Q: The target is Coenzyme PQQ synthesis protein D (PqqD) from Leadbetterella byssophila: MKYSINPACTTANVGEEVVVLNADSGVYFSLNEVGGFLWEKIKAGPVSAEDLVNCVVEAYDTDEPTCKDDVLRILYELINENLIFEE

The starting nanobody, numbered sequentially rather than by an antibody scheme, is: DVQLQASGGGSVQAGGSLRLSCVASQNISGFPLMGWYRQVPGSQRERVALIYNTDASYAGSVEGRFTISRDNAKNSIYLQMNNLKPEDSAVYYCRALDLGTYWGQGTQVTVSS

Predicted starting complex, target first:
């Protein structure tokens, strides 16, 4: 299973935060630091949850179980807001 | 490693209800993100509902009619489907969205007008 960006979304940076507008719904969604990191990885191309966990583990020098929980929670939020699609 | 067994499908008339069950072979407290998907022959599987721990979300086409729930004590998730429509006819699959995606065997739902 891989994830990709909903093409109806546009991205802006507000300071250090990533803000995503879903143009179809008109809703803004603000991403925290880890969420913004994941968003940029998903935007660069279709990626799996495993790929995303590996990226976070490497970037933040933290353990895999903690990263897995954070990645799954953020993916759920992004899917729930229709910001990403499952392929 | 987890095996999922979906059940509760069947035939109903439009407006009817069904309750699907998905029983896992392992403790589902380790799988915080689970869900139901459905597939019509010739199409890709589509998301119906997700549950993250106890927080639920739904595809727009089923919101207000379907309810996903989780019972960790029974190692199960459920899908209560009310006010069924012919377009809800599909094979329904449960899924655990750990790093490796785990799918259950499907259960057929058929809604006649």
């Amino acid at each position: 299973m891989k994830y990709s960006i909903n093409p109806a979304c546009t991205t802006a940076n507000v300071g250090e935060e990533v803000v995503v507008l879903n143009a179809d719904s008109g809703v803004y969604f603000s991403l925290n630091e880890v969420g913004g990191f994941l968003w940029e990885k998903i935007k660069a191309g279709p990626v799996s949850a495993e790929d995303l966990v590996n990226c976070v583990v490497e970037a933040y020098d933290t353990d895999e179980p903690t990263c897995k929980d954070d990645v799954l929670r953020i993916l759920y939020e992004l899917i729930n807001e229709n910001l990403i699609f499952e392929e | 490693d987890v095996q999922l067994q979906a059940s509760g499908g069947g035939s109903v008339q439009a407006g009817g209800s069904l309750r699907l069950s998905c029983v896992a072979s392992q403790n589902i407290s380790g799988f915080p993100l689970m869900g139901w998907y459905r597939q019509v022959p010739g199409s890709q599987r589509e998301r119906v509902a997700l549950i993250y721990n106890t927080d639920a979300s739904y595809a727009g086409s089923v919101e207000g009619r379907f309810t996903i729930s989780r019972d960790n004590a029974k190692n199960s998730i459920y899908l209560q489907m009310n006010n069924l429509k012919p377009e809800d006819s599909a094979v329904y699959y449960c899924r655990a969205l750990d790093l490796g995606t785990y799918w259950g065997q499907g259960t057929q739902v058929t809604v006649s007008s």

A: Every structure and outcome here is a computed prediction, with nothing measured in a lab.

Q: What do M34S and Y52F do together in the binder?

A: The mutant ranks about level with the start, which remains the current lead. Position 34 in CDR1 makes no lasting contact either way. In CDR2, F52 keeps the tyrosine's contacts with the target's helical R73 and Y76 and adds L72, but the binder's R95 loses its salt bridge to the target's E86.

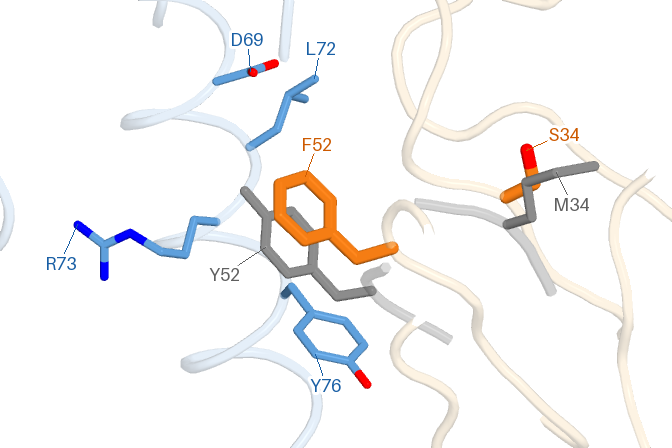
Y52F and M34S near the target's D69, L72, R73 and Y76, with old side chains gray, new ones orange and target residues blue. In every panel, a dashed line is a polar contact in that particular model; the text counts only contacts that most of the models share.

Q: And L33Y, in CDR1?

A: It ranks far worse. L33 rests against the target's Y76, and with tyrosine there is no reliable model of the complex. The larger ring may not fit.

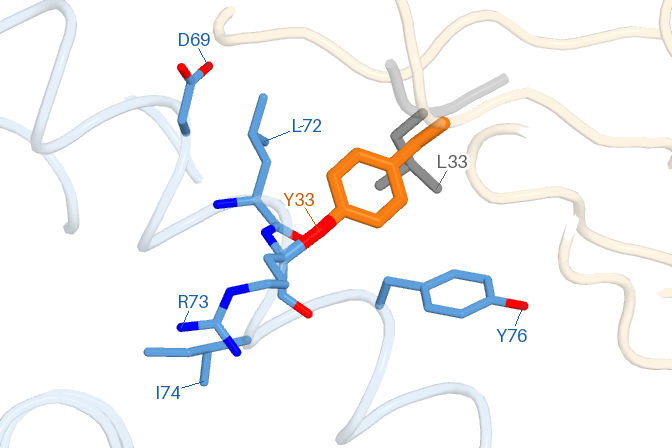
L33Y beside the target's D69, L72, R73, I74 and Y76.

Q: How about Y52D with S57R?

A: The predicted effect is strongly negative. Y52 lies against the target's R73 and Y76, and S57, also in CDR2, against Y76 and N80. The mutant's placement is uncertain, and either new charge could be responsible.

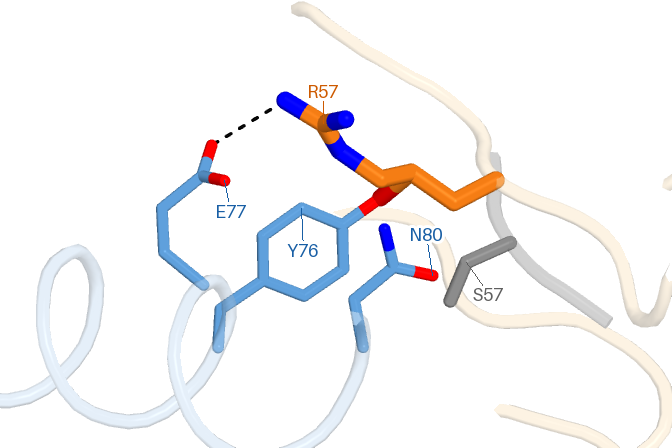
S57R near the target's Y76, E77 and N80.

Q: What happens with L50F in CDR2?

A: It is predicted to weaken binding. Leucine sits against the target's Y76 and I79, while phenylalanine yields no dependable arrangement. Both are hydrophobic, so shape probably matters here.

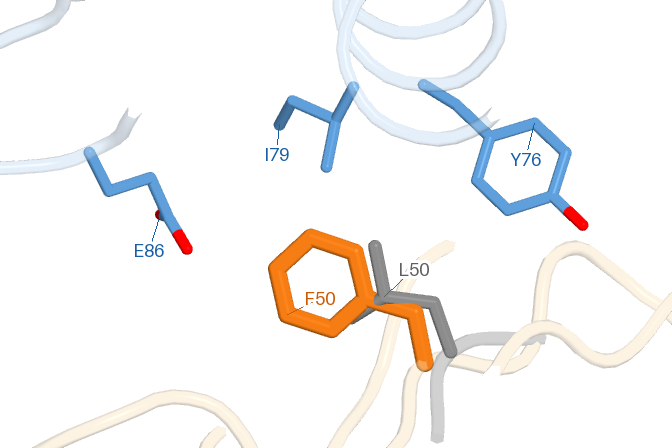
L50F with the target's Y76, I79 and E86.

Q: What about Y52L plus R95H?

A: The ranking hardly moves, and neither is kept. L52 still meets the target's R73 and Y76. In CDR3, H95 retains arginine's contact with the target's M1 but lacks its salt bridge to E86, suggesting that this bridge is dispensable.

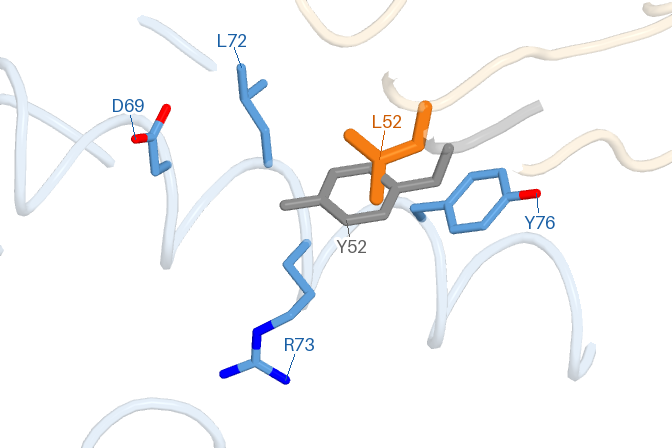
Y52L facing the target's D69, L72, R73 and Y76.

Q: And Y52L paired with L50P?

A: That is predicted to destabilize the complex severely. The leucine and tyrosine being replaced both touch the target's Y76, and the mutant cannot be placed reliably. Since Y52L is tolerated alongside R95H, proline is the likelier cause, perhaps by distorting the backbone.

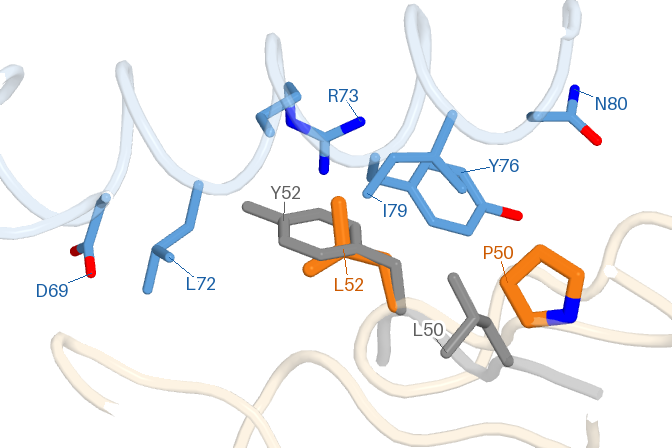
Y52L and L50P near the target's D69, L72, R73, Y76, I79 and N80.

Q: What does T101F do in CDR3?

A: Its predicted effect is neutral, so it is left out. Threonine only grazes the target's M1, and phenylalanine finds no lasting partner, so its extra surface apparently goes unused.

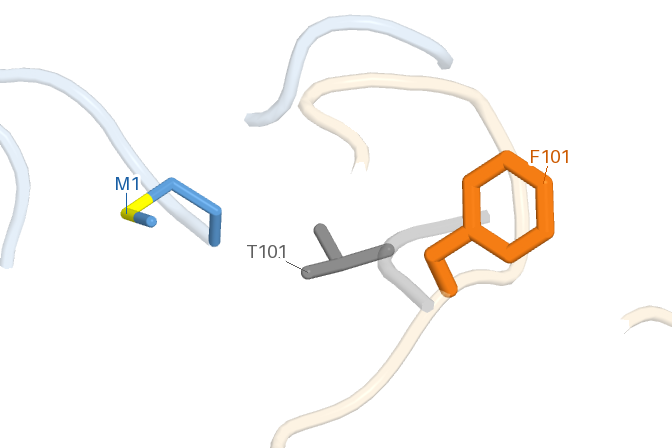
T101F and the target's M1.

Q: How does A56F, in CDR2, fare?

A: It ranks about the same and is not adopted. Alanine and phenylalanine both just brush the target's Y76. Neighboring contacts shuffle, with the binder's S57 leaving Y76 and gaining a hydrogen bond to the target's N80.

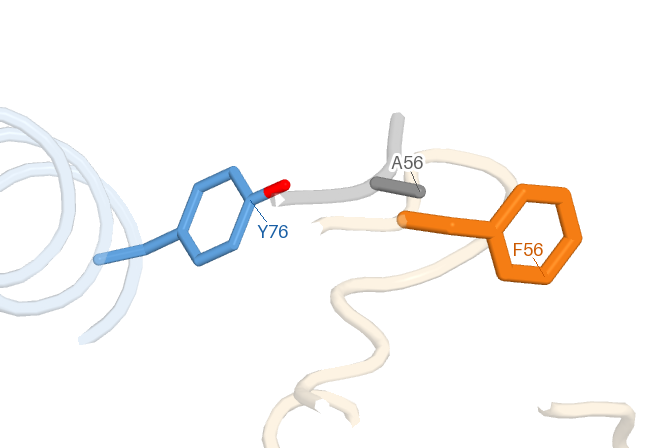
A56F beside the target's Y76.

Q: And R95Y?

A: Predicted binding is essentially unchanged, so the start remains the current lead. Tyrosine keeps the contact with the target's M1 and trades the E86 salt bridge for a hydrogen bond to the target's Y3, seemingly an even exchange.

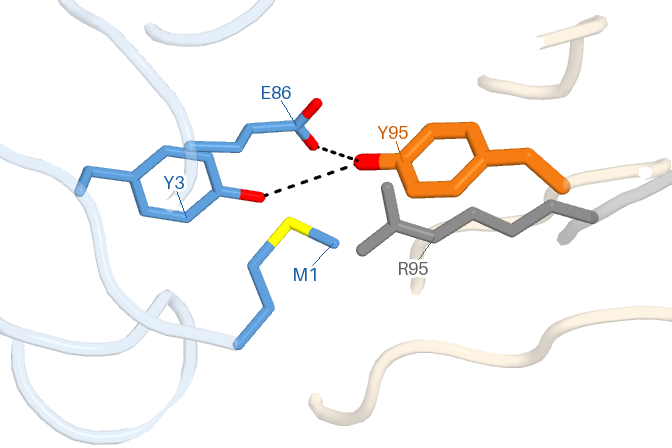
R95Y among the target's M1, Y3 and E86.

Q: What about Y52M with S57Y?

A: This mutant ranks much worse. Both original residues touch the target's Y76, and no trustworthy complex emerges without them. As with S57R, a bulky residue at 57 may crowd the helix, though neither replacement there is isolated.

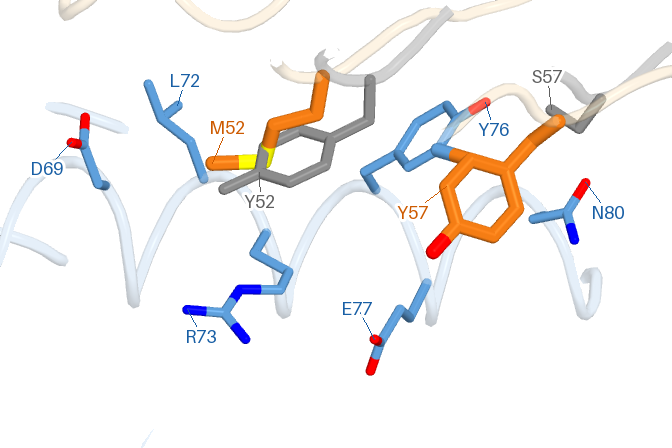
Y52M and S57Y near the target's D69, L72, R73, Y76, E77 and N80.

Q: What comes of Y52F with N53R?

A: The pair is predicted to strengthen binding, and this mutant becomes the current lead. F52 again adds the target's L72 to its contacts with R73 and Y76. Next to it in CDR2, N53 has no steady partner, whereas R53 forms a salt bridge with the target's D69. That charge pairing is a plausible reason, but N53R is not tested alone.

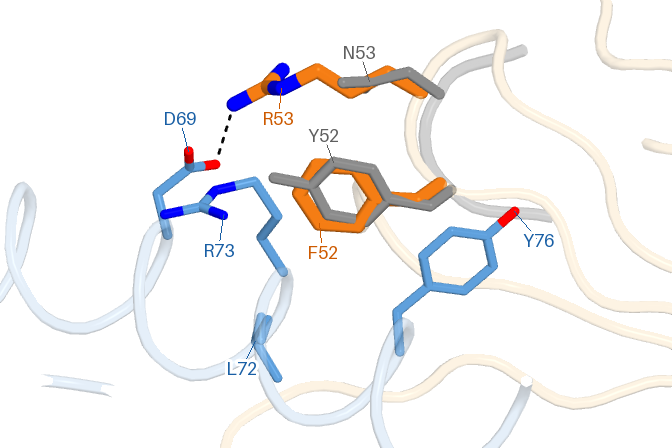
Y52F and N53R facing the target's D69, L72, R73 and Y76.

Q: On that background, what does S57A do?

A: It ranks better and joins the current lead. Serine touches the target's Y76 and hydrogen bonds to N80. Alanine gives up that bond but nestles against both residues and makes a backbone hydrogen bond to Y76. A small nonpolar side chain may simply fit more snugly.

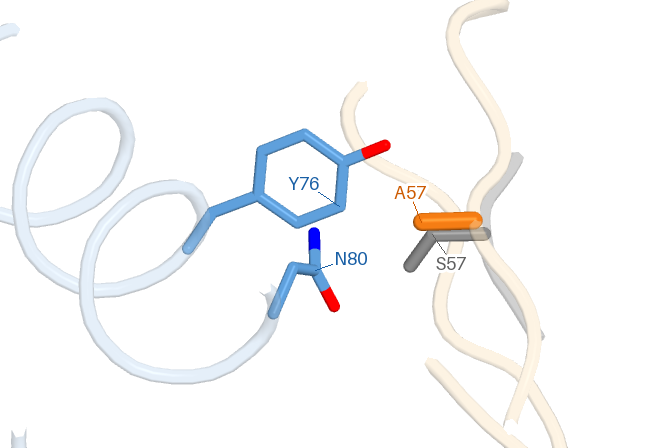
S57A against the target's Y76 and N80.

Q: And F52V with D55V in CDR2?

A: A large weakening of binding is predicted. F52 spans the target's L72, R73 and Y76, while D55 hydrogen bonds to Y76 through both side chain and backbone. Valine offers neither the ring's reach nor the carboxylate, and the mutant's position is unresolved, so either loss could matter.

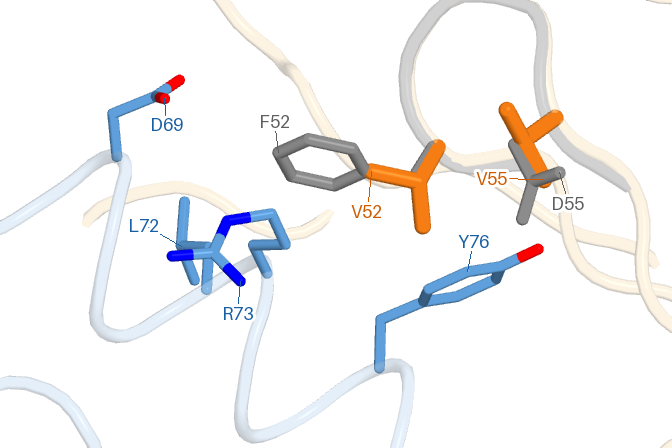
F52V and D55V laid onto the earlier design's pose, near the target's D69, L72, R73 and Y76.

Q: How about T101V?

A: The predicted effect is negative. In the current lead, T101 rests on the target's M1, which valine only skims. The binder's R95 also loses its bridge to the target's E86, and the binder's L99 leaves the target's E50 and V53. CDR3 may shift, though the contacts do not show why.

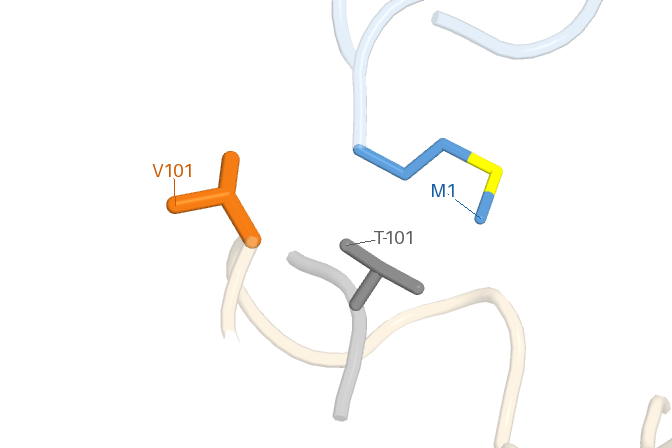
T101V by the target's M1, with the old binder laid onto the new pose.

Q: What does G30L do in CDR1?

A: It makes no real difference to the ranking and is not kept. Neither glycine nor leucine holds a steady contact with the target.

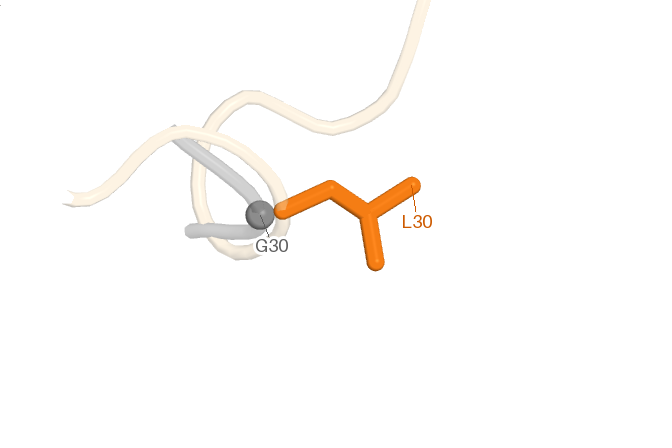
G30L, with no target residue close enough to be drawn.

Q: And D55N together with A56N?

A: They are predicted to destabilize the complex greatly. N56 keeps alanine's backbone hydrogen bond to the target's Y76. N55 still touches Y76 but loses aspartate's hydrogen bonds to it. That points toward position 55, since an amide is a weaker acceptor than a carboxylate, although the replacements are not separated.

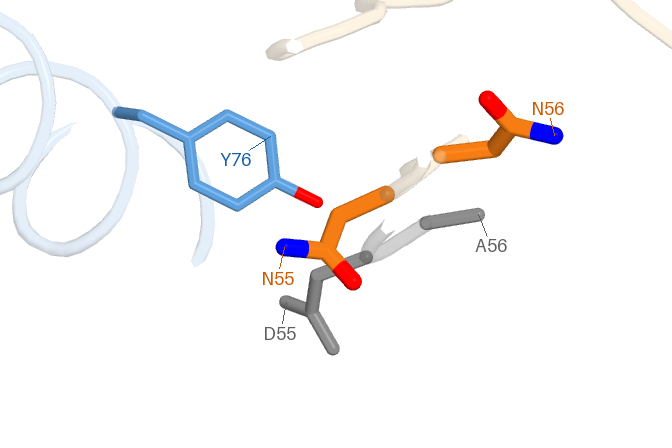
D55N and A56N beside the target's Y76.

Q: What about D98E in CDR3?

A: It ranks worse. Glutamate preserves the salt bridge to the target's K68 and also lies against K68 and L72. However, the binder's R47, R95 and L99 lose interactions with the target's N82, E86 and E50, respectively. The longer side chain may nudge the binder out of position.

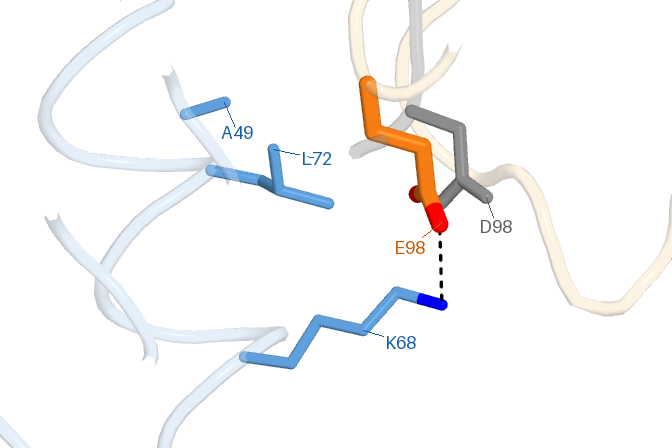
D98E near the target's A49, K68 and L72.

Q: And L97Q, also in CDR3?

A: The predicted effect is positive, making this the current lead. Leucine lightly touches the target's Y3, L72 and E86, and glutamine is just as marginal against M1, Y3, A49 and L72. Elsewhere, the binder's P32 gains the target's L72 and the binder's R95 hydrogen bonds to the target's Y3, while the binder's D98 loses its salt bridge. Any benefit seems indirect, since glutamine's own contacts do not explain it.

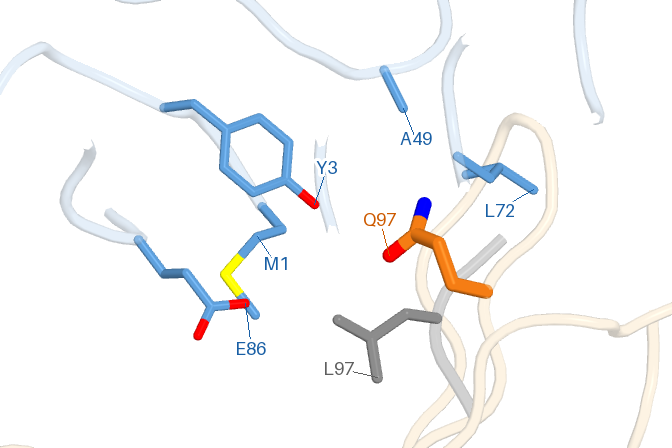
L97Q among the target's M1, Y3, A49, L72 and E86.

Q: Which design is best overall?

A: The one carrying Y52F, N53R, S57A and L97Q ranks far better than the start, with a confidently predicted interface: DVQLQASGGGSVQAGGSLRLSCVASQNISGFPLMGWYRQVPGSQRERVALIFRTDAAYAGSVEGRFTISRDNAKNSIYLQMNNLKPEDSAVYYCRAQDLGTYWGQGTQVTVSS

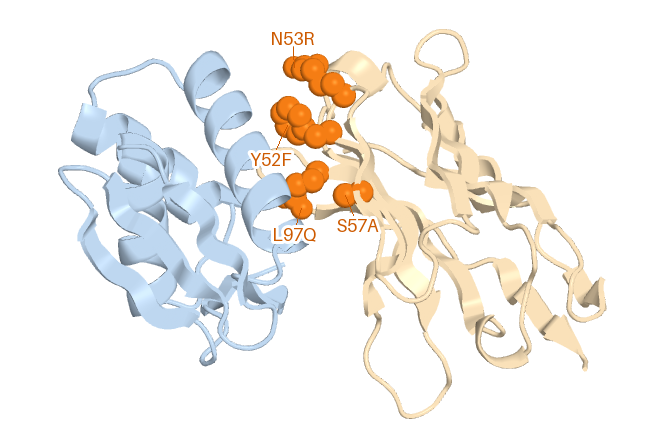
The final complex, with the target pale blue, the binder pale orange and side chains that differ from the start as orange spheres.

Q: What does this target want from a binder?

A: The predictions favor a close fit around the target's Y76 and its helix. On the binder, that means leucines at 33 and 50, a hydrophobic residue such as phenylalanine at 52, a hydrogen-bonding aspartate at 55 and a small alanine at 57. Arginine at 53 complements the target's D69, though the support for 52, 53 and 55 comes from paired replacements.

The binder's framework contributes too, with Y37 meeting the target's E86, R47 its I79 and N82, and W103 its M1. In CDR3, L99 covers the target's E50, V53 and K68, and the predictions prefer glutamine to leucine at 97, aspartate to glutamate at 98 and threonine to valine at 101. Position 95 is more permissive.

They disfavor aromatic rings at 33 and 50 and, less certainly, proline at 50, bulk at 57 and losing the carboxylate at 55. Larger hydrophobic side chains at 30, 56 or 101 bring no predicted gain.